# Side-chain changes in a nanobody directed at Cas2

The target is the CRISPR-associated endoribonuclease Cas2 from Actinomycetota, possibly one domain of it. The site combines a helical surface with neighboring strands and loops, mixing aromatic and charged side chains. The binder is a 124-residue nanobody (VHH).

Target sequence: MRTRYLLCYDVRDASRLRRTAKVAETWGYRLQYSIFICDLSAMERAWLERSLREVLDLGADYAVLVDLGPPGRSSAGRITWVSGSARLPAPGEATVV

Starting nanobody: DVQLVESGGGLVQPGGSLRLSCAYSGSLSRRSVVDWYRQAPGKERELVAGIIREAATDADSTNYADSVKGRFTISRDSAKNTVYLQMNSLKPEDTAVYYCNAYNRRSIDSEEYWGQGTQVTVSS

Predicted structure:
């Protein structure tokens, strides 16, 4: 069973920011530059957390996972677009707007 | 539409080896994780191993449940659209139906696919 998480990070170093974004891109769907939706089982969450720790400076960088409950049809109603419906395109796939 | 087909199960003696295959048709997203699960009679389905392609390196990254670590190896042959589970040093407690699962992580509309399962029986 998977739980939907909001991954948010704040990384000031340009190199670590790029590497953090690549880890997030592996696991999630981008909402903003540093904000992703990640649907994770318990093992996958531990796996993501370990991957993030390998690229973050744990003394300087911030990253948080916020539990958004189970993924599913009702989870679409939890997202309200205040401005348009645009989001950063997912790599390698066409965006339908 | 993605379909997953497991094969390679069978009867094997303790200490033996099997290689399971999960062949997929259609196009899996590069951000799909492919997992092997298993379910023993009267028990809940449990995650065994997973494989995902890293965005940074375009290489596979893997993870395992503690109960199979060091004995099982998950791998992928992208040219054949197949994920493998090499199972070595098999024990009677590895007896289960093994399922392949694929989950697309790129879509806000969750996309999950399951195979029908393949039986593995470890018995003398």
């Amino acid at each position: 069973m998977r739980t939907r998480y909001l991954l948010c990070y704040d990384v000031r170093d340009a190199s670590r920011l790029r590497r953090t974004a690549k880890v997030a891109e592996t696991w999630g769907y981008r909402l903003q530059y540093s904000i992703f939706i990640c649907d994770l089982s318990a093992m996958e969450r531990a796996w993501l957390e370990r991957s993030l720790r390998e690229v973050l400076d744990l003394g300087a960088d911030y990253a948080v996972l916020v539990d958004l409950g189970p993924p599913g049809r009702s989870s679409a109603g939890r997202i309200t677009w205040v401005s348009g419906s645009a989001r950063l395109p997912a790599p390698g796939e066409a965006t339908v707007v | 539409d993605v379909q997953l087909v497991e094969s390679g199960g069978g009867l094997v003696q303790p200490g033996g080896s099997l290689r399971l295959s999960c062949a997929y048709s259609g196009s899996l997203s590069r951000r799909s994780v492919v997992d092997w699960y298993r379910q023993a009679p009267g028990k809940e389905r449990e995650l065994v191993a997973g494989i995902i392609r890293e965005a940074a390196t375009d290489a596979d990254s893997t993870n395992y449940a503690d109960s199979v670590k060091g004995r099982f190896t998950i791998s992928r042959d992208s040219a054949k659209n197949t994920v493998y589970l090499q199972m070595n040093s098999l024990k009677p407690e590895d007896t289960a139906v093994y399922y392949c699962n694929a989950y697309n992580r790129r879509s806000i509309d969750s996309e999950e696919y399951w195979g029908q399962g393949t039986q593995v029986t470890v018995s003398s």

All structures and outcomes here are computed predictions, untested by experiment. Numbering is sequential along each chain and follows no antibody scheme. Each candidate changes the template, the best design so far. Residues belong to the nanobody unless marked as the target's.

## 1. I52V+Y103L

I52 in CDR2 rests against target T26, W27 and W47. Y103 in CDR3 lies against target R2 and D39, hydrogen bonding to the latter. The predicted effect on binding is favorable, and this candidate becomes the template.

Both smaller residues keep their packing partners, and V33 gains contact with target E44. The hydrogen bond at 103 disappears, as do S110's bond to target R4, R105's salt bridge to target E44 and R105's proximity to the like-charged target R2. Reduced bulk may allow a closer fit, though neither change can be credited alone.

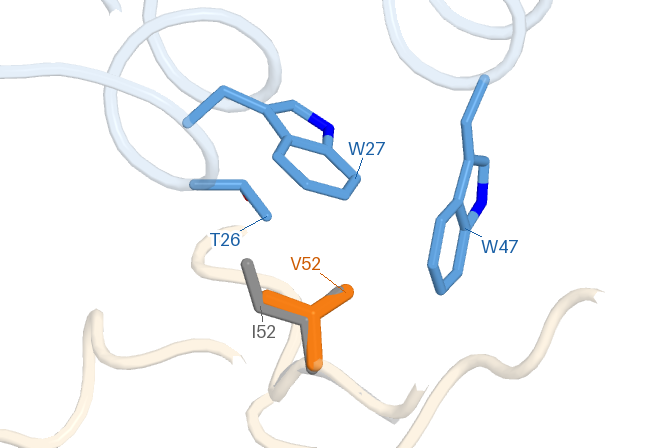
I52V beside target T26, W27 and W47, with the old side chain gray, the new one orange and target residues blue. Each close-up shows one of several predicted models, with close polar atoms joined by dashes; the text follows the consensus of the predictions, so the two can differ.

## 2. D35N

D35 in CDR1 forms a salt bridge with target R2 but sits near the like-charged target E44. Set against the template, the variant is predicted to bind less well and is dropped.

N35 hydrogen bonds to target E44, while R31 gains contact with target E25 and I108 with target L31. The salt bridge is gone, and it appears to be worth more than these gains.

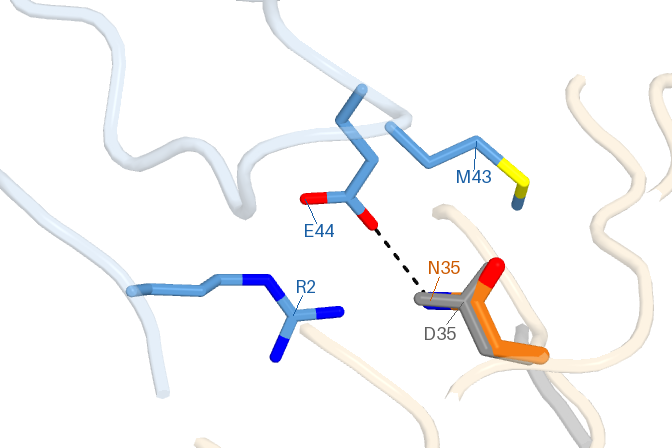
D35N with target R2, M43 and E44.

## 3. G50R+N101D

G50 in CDR2 grazes target M43 and W47, and N101 in CDR3 hydrogen bonds to target R2. In predicted binding, this pair falls far below the template.

No reliable pose emerges. Arginine may be too large for the space over glycine, or a new acid near D35 may be unfavorable.

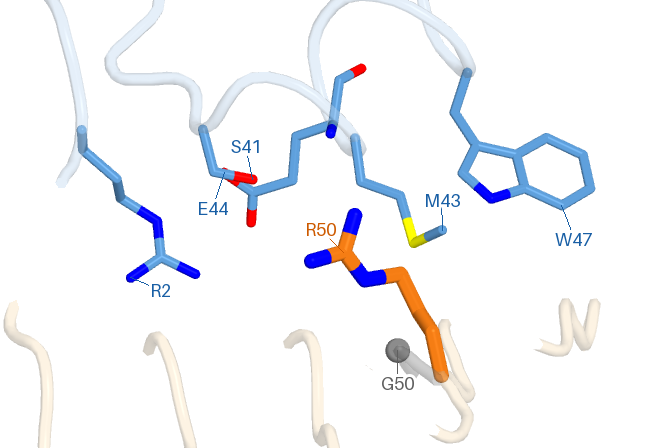
G50R with target R2, S41, M43, E44 and W47.

## 4. R31K

R31 in CDR1 lightly touches target E25, T26, G28 and Y29. The predicted effect on binding is neutral, so the template stands.

K31 brushes the same residues except target Y29. Keeping the positive charge at a loose contact probably alters little.

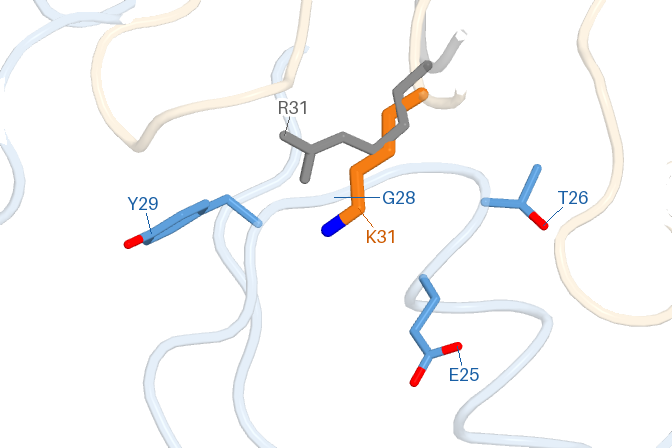
R31K with target E25, T26, G28 and Y29.

## 5. V33Y+V52M

V33 in CDR1 lies against target E44, and V52 against target T26, W27 and W47. Compared with the template, modelled binding is far inferior.

The candidate cannot be placed with confidence. Both changes enlarge side chains already in contact with the target, so crowding is plausible.

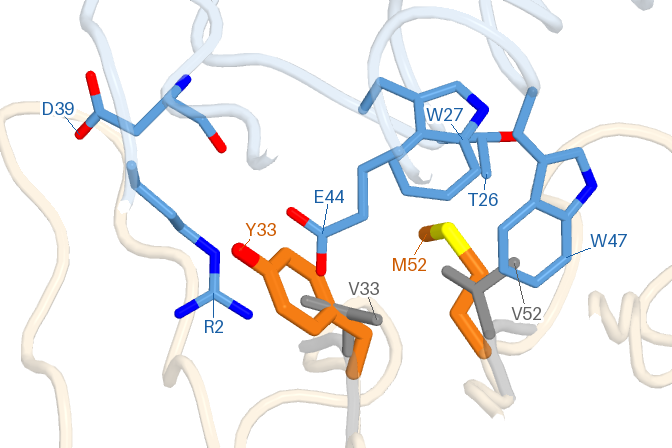
V33Y+V52M overlaid on the template's pose, with target R2, T26, W27, D39, E44 and W47.

## 6. E54K+I108V

E54 in CDR2 just reaches target T26. I108 in CDR3 packs against target Y29 and I79 and makes a backbone hydrogen bond to target R4. The pair underperforms the template in predicted binding.

K54 stays peripheral, and S61 gains a hydrogen bond to target W47. V108 keeps its backbone bond and its contact with target Y29, but trades target I79 for I37. The shorter side chain may fill this hydrophobic patch less well, although the charge reversal could also contribute.

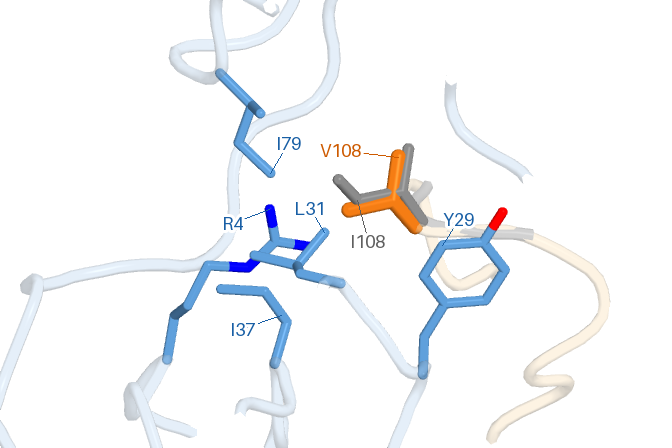
I108V with target R4, Y29, L31, I37 and I79.

## 7. G50S+L103M

G50 sits at the edge of target M43 and W47, while L103 contacts target R2 and D39. The computed effect on binding is detrimental.

S50 remains a marginal contact. M103 loses target D39, and V33 loses target E44. R105 regains its salt bridge to target E44 but again approaches target R2. Looser packing may explain the decline, with neither change isolated.

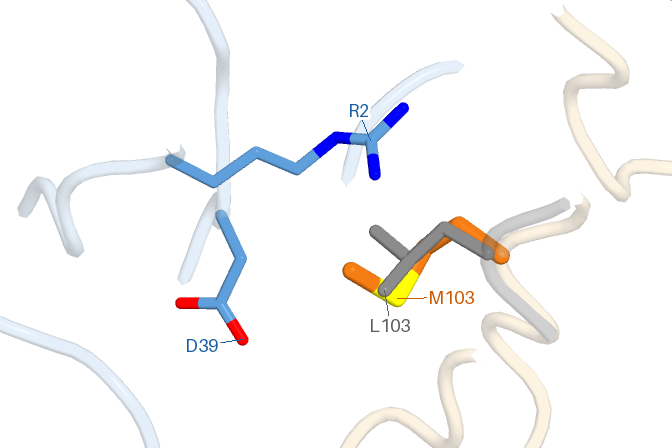
L103M with target R2 and D39.

## 8. D58G

D58 in CDR2 has no lasting contact with the target. Predicted binding is about the same as the template's, and the change is not kept.

G58 makes no steady contact either, consistent with a position outside the interface.

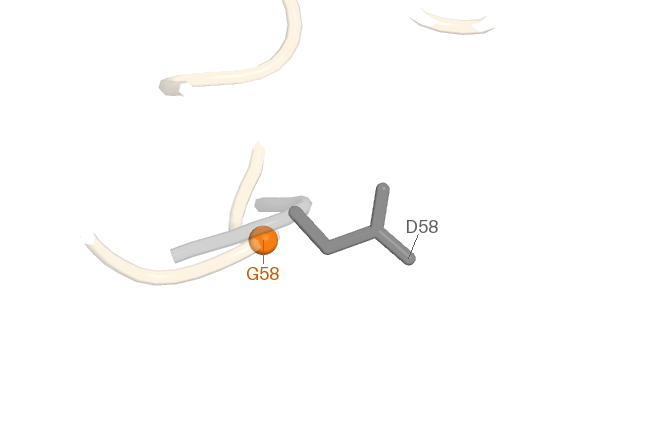
D58G, with no target residue near enough to draw.

## 9. I108Y+S110K

I108 meets target R4, Y29 and I79, and S110 in CDR3 hydrogen bonds to target D39. This pair trails the template by a wide margin in predicted binding.

The model finds no dependable pose. Tyrosine may overfill the hydrophobic patch, and lysine, although complementary to target D39, would bring positive charge near target R4.

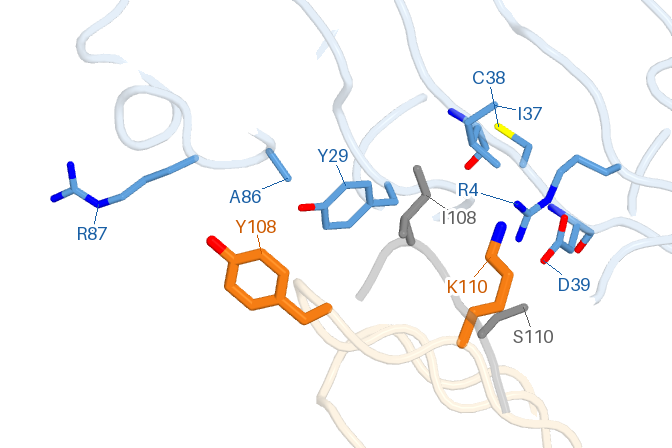
I108Y+S110K overlaid on the template's pose, with target R4, Y29, I37, C38, D39, A86 and R87.

## 10. I51W+I108V

I51 in CDR2 skims target W47, while I108 rests on target Y29 and I79 and bonds to target R4. The predicted effect on binding is unfavorable.

W51 adds bulk without adding packing, and V33 loses target E44. V108 again exchanges target I79 for I37. Two declines sharing I108V cast suspicion on valine, but it is never tested alone.

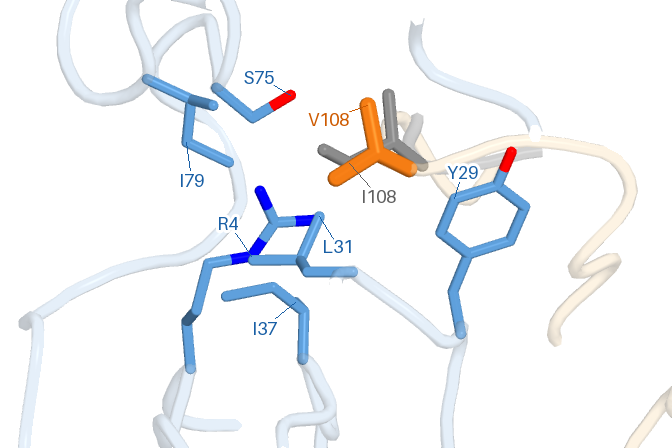
I108V with target R4, Y29, L31, I37, S75 and I79.

## 11. L103N+R106Y

L103 packs against target R2 and D39, and R106 in CDR3 only brushes target Y29. Against the template, binding is predicted to be far weaker.

N103 loses target D39, and Y106 makes no closer contact than arginine. A short polar residue may replace leucine poorly, but the contacts do not explain so large a drop.

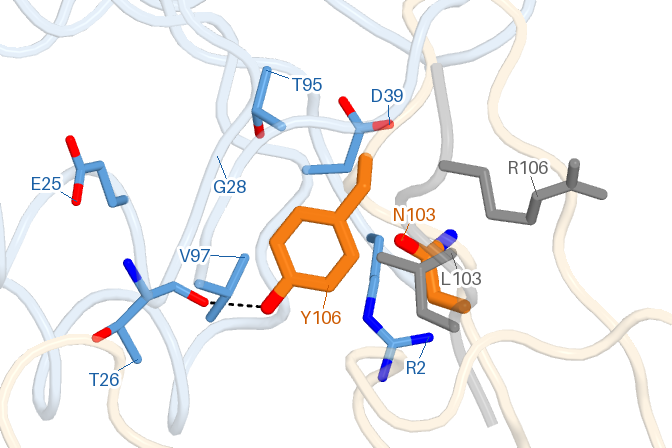
L103N+R106Y with target R2, E25, T26, G28, D39, T95 and V97.

## 12. L103I

L103, which spans target R2 and D39, is changed alone to its isomer. The variant underperforms the template in modelled binding.

I103 contacts only target R2, and R105 moves near that same positive residue. V33 gains target W27 and I108 gains target L31, evidently without compensating. Shape seems to matter, since isoleucine is similarly hydrophobic but branches closer to the backbone.

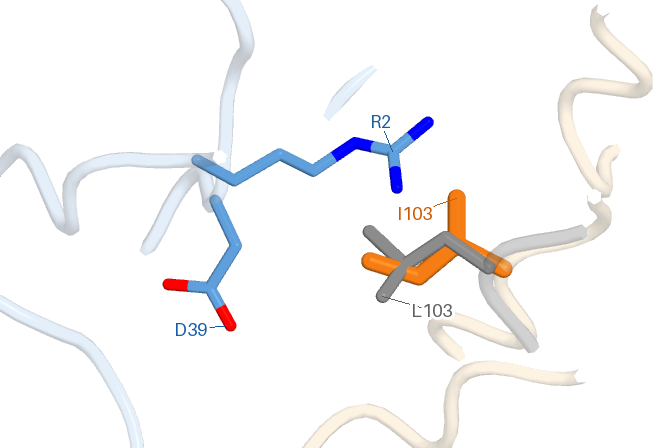
L103I with target R2 and D39.

## 13. N104D+R106E

In CDR3, N104 has no steady target contact and R106 grazes target Y29. The predicted effect on binding is favorable, and both changes enter the template.

Neither acid gains a contact, but R31 now hydrogen bonds to the backbone of target E25 and G28. Lowering the positive charge of CDR3 may help neighboring R31 settle, or ease repulsion from the target's arginines. Any such effect is indirect and cannot be assigned to either change.

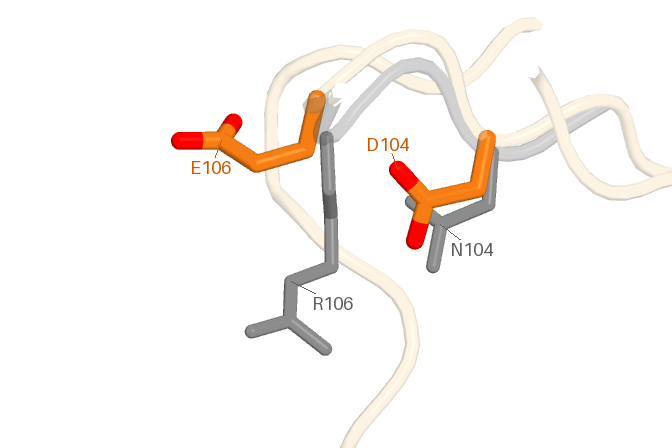
N104D+R106E, with no target residue near enough to draw.

## 14. R105F

R105 in CDR3 lies against target W27 and hydrogen bonds to the backbone of target T26 and W27. Set against the template, the variant shows superior predicted binding and replaces it.

F105 gives up those bonds and packs against target T26, W27 and G28. An aromatic ring probably covers this uncharged patch better than a flexible, charged side chain.

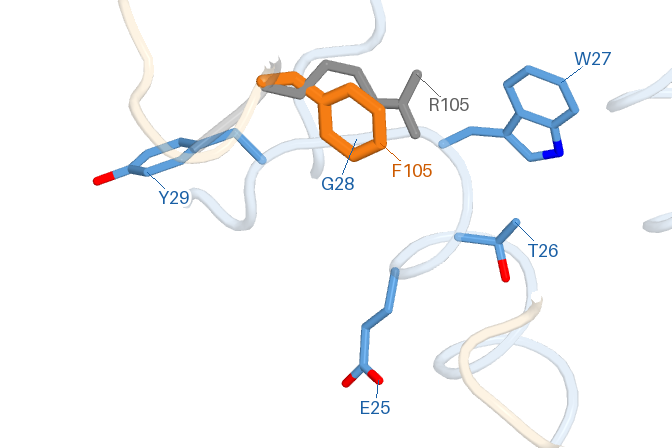
R105F with target E25, T26, W27, G28 and Y29.

## 15. R53E+E54D

R53 and E54 in CDR2 each make glancing contact with target T26. In predicted binding, the pair stands far below the template.

No trustworthy pose is obtained, which such slight contacts do not explain. Added negative charge near target E25, or an altered loop shape, may be responsible.

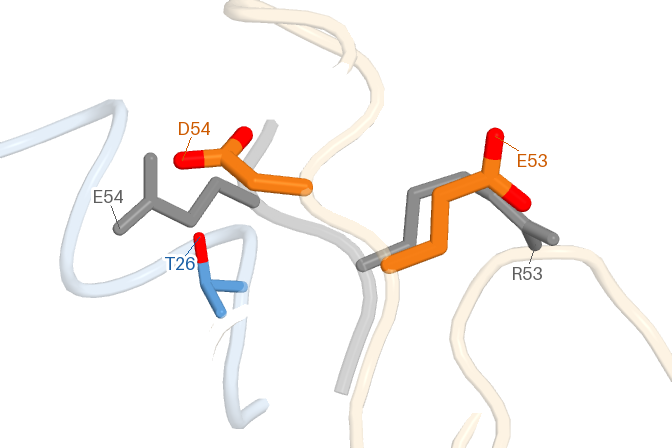
R53E+E54D overlaid on the template's pose, with target T26.

## 16. S107G

S107 in CDR3 lightly touches target Y29. The expected effect on binding is detrimental.

G107 keeps that light contact, but V33 loses target E44. Glycine may loosen the loop that positions F105 and I108.

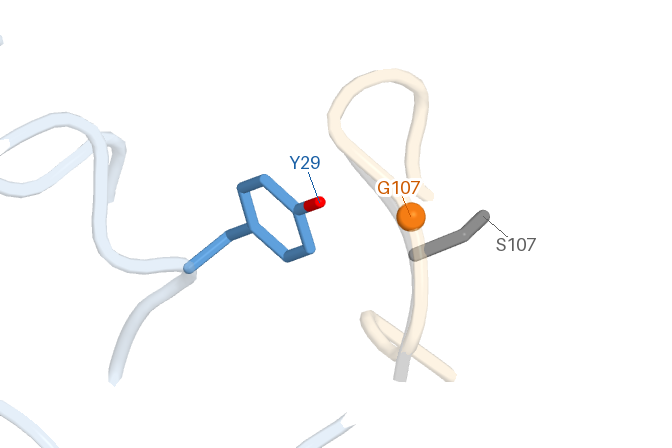
S107G with target Y29.

## 17. V33E+V52L

V33 packs against target W27 and E44, and V52 against target T26, W27 and W47. Compared with the template, predicted binding is far inferior.

The complex has no well-defined pose. Glutamate would place a like charge beside target E44, and leucine may crowd the tryptophans; either could be the cause.

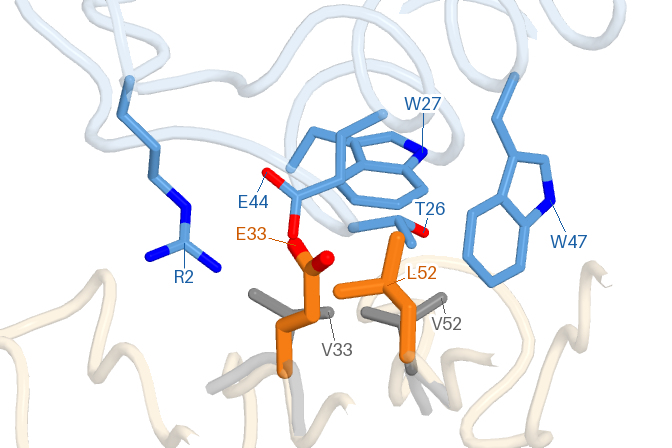
V33E+V52L overlaid on the template's pose, with target R2, T26, W27, E44 and W47.

## The best design

The best design is candidate 14, carrying I52V+Y103L+N104D+R105F+R106E. It is predicted to bind far better than the starting nanobody, with a confidently modelled interface.

Final sequence: DVQLVESGGGLVQPGGSLRLSCAYSGSLSRRSVVDWYRQAPGKERELVAGIVREAATDADSTNYADSVKGRFTISRDSAKNTVYLQMNSLKPEDTAVYYCNALDFESIDSEEYWGQGTQVTVSS

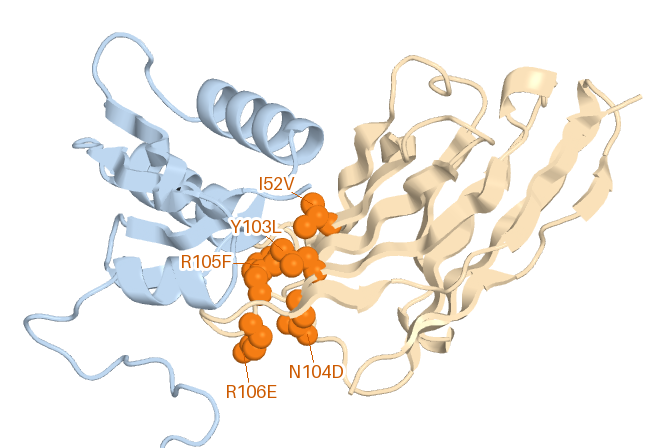
The whole final complex, with the target pale blue, the nanobody pale orange and side chains that differ from the start as orange spheres.

## What the target favors

The predictions favor nonpolar coverage of the target's helical surface, with compact valines at 33 and 52 and phenylalanine at 105 around target W27. R31 bonds to the adjacent target backbone. A55, A56, L47 and N63, never varied, extend the interface over target K22, M43 and W47.

Target R2 draws salt bridges from D35 and E112 and a hydrogen bond from N101, and the predictions favor keeping the charge at 35. Leucine suits 103, where it reaches both target R2 and D39. I108 covers target Y29 and bonds to target R4, while S110 bonds to target D39. Acids at 104 and 106 are favored as a pair.

The predictions disfavor isoleucine at 103 and glycine at 107. Evidence from paired changes also cautions against enlarging 33, 50 or 52, resizing 108, using methionine or asparagine at 103, and making both 53 and 54 acidic.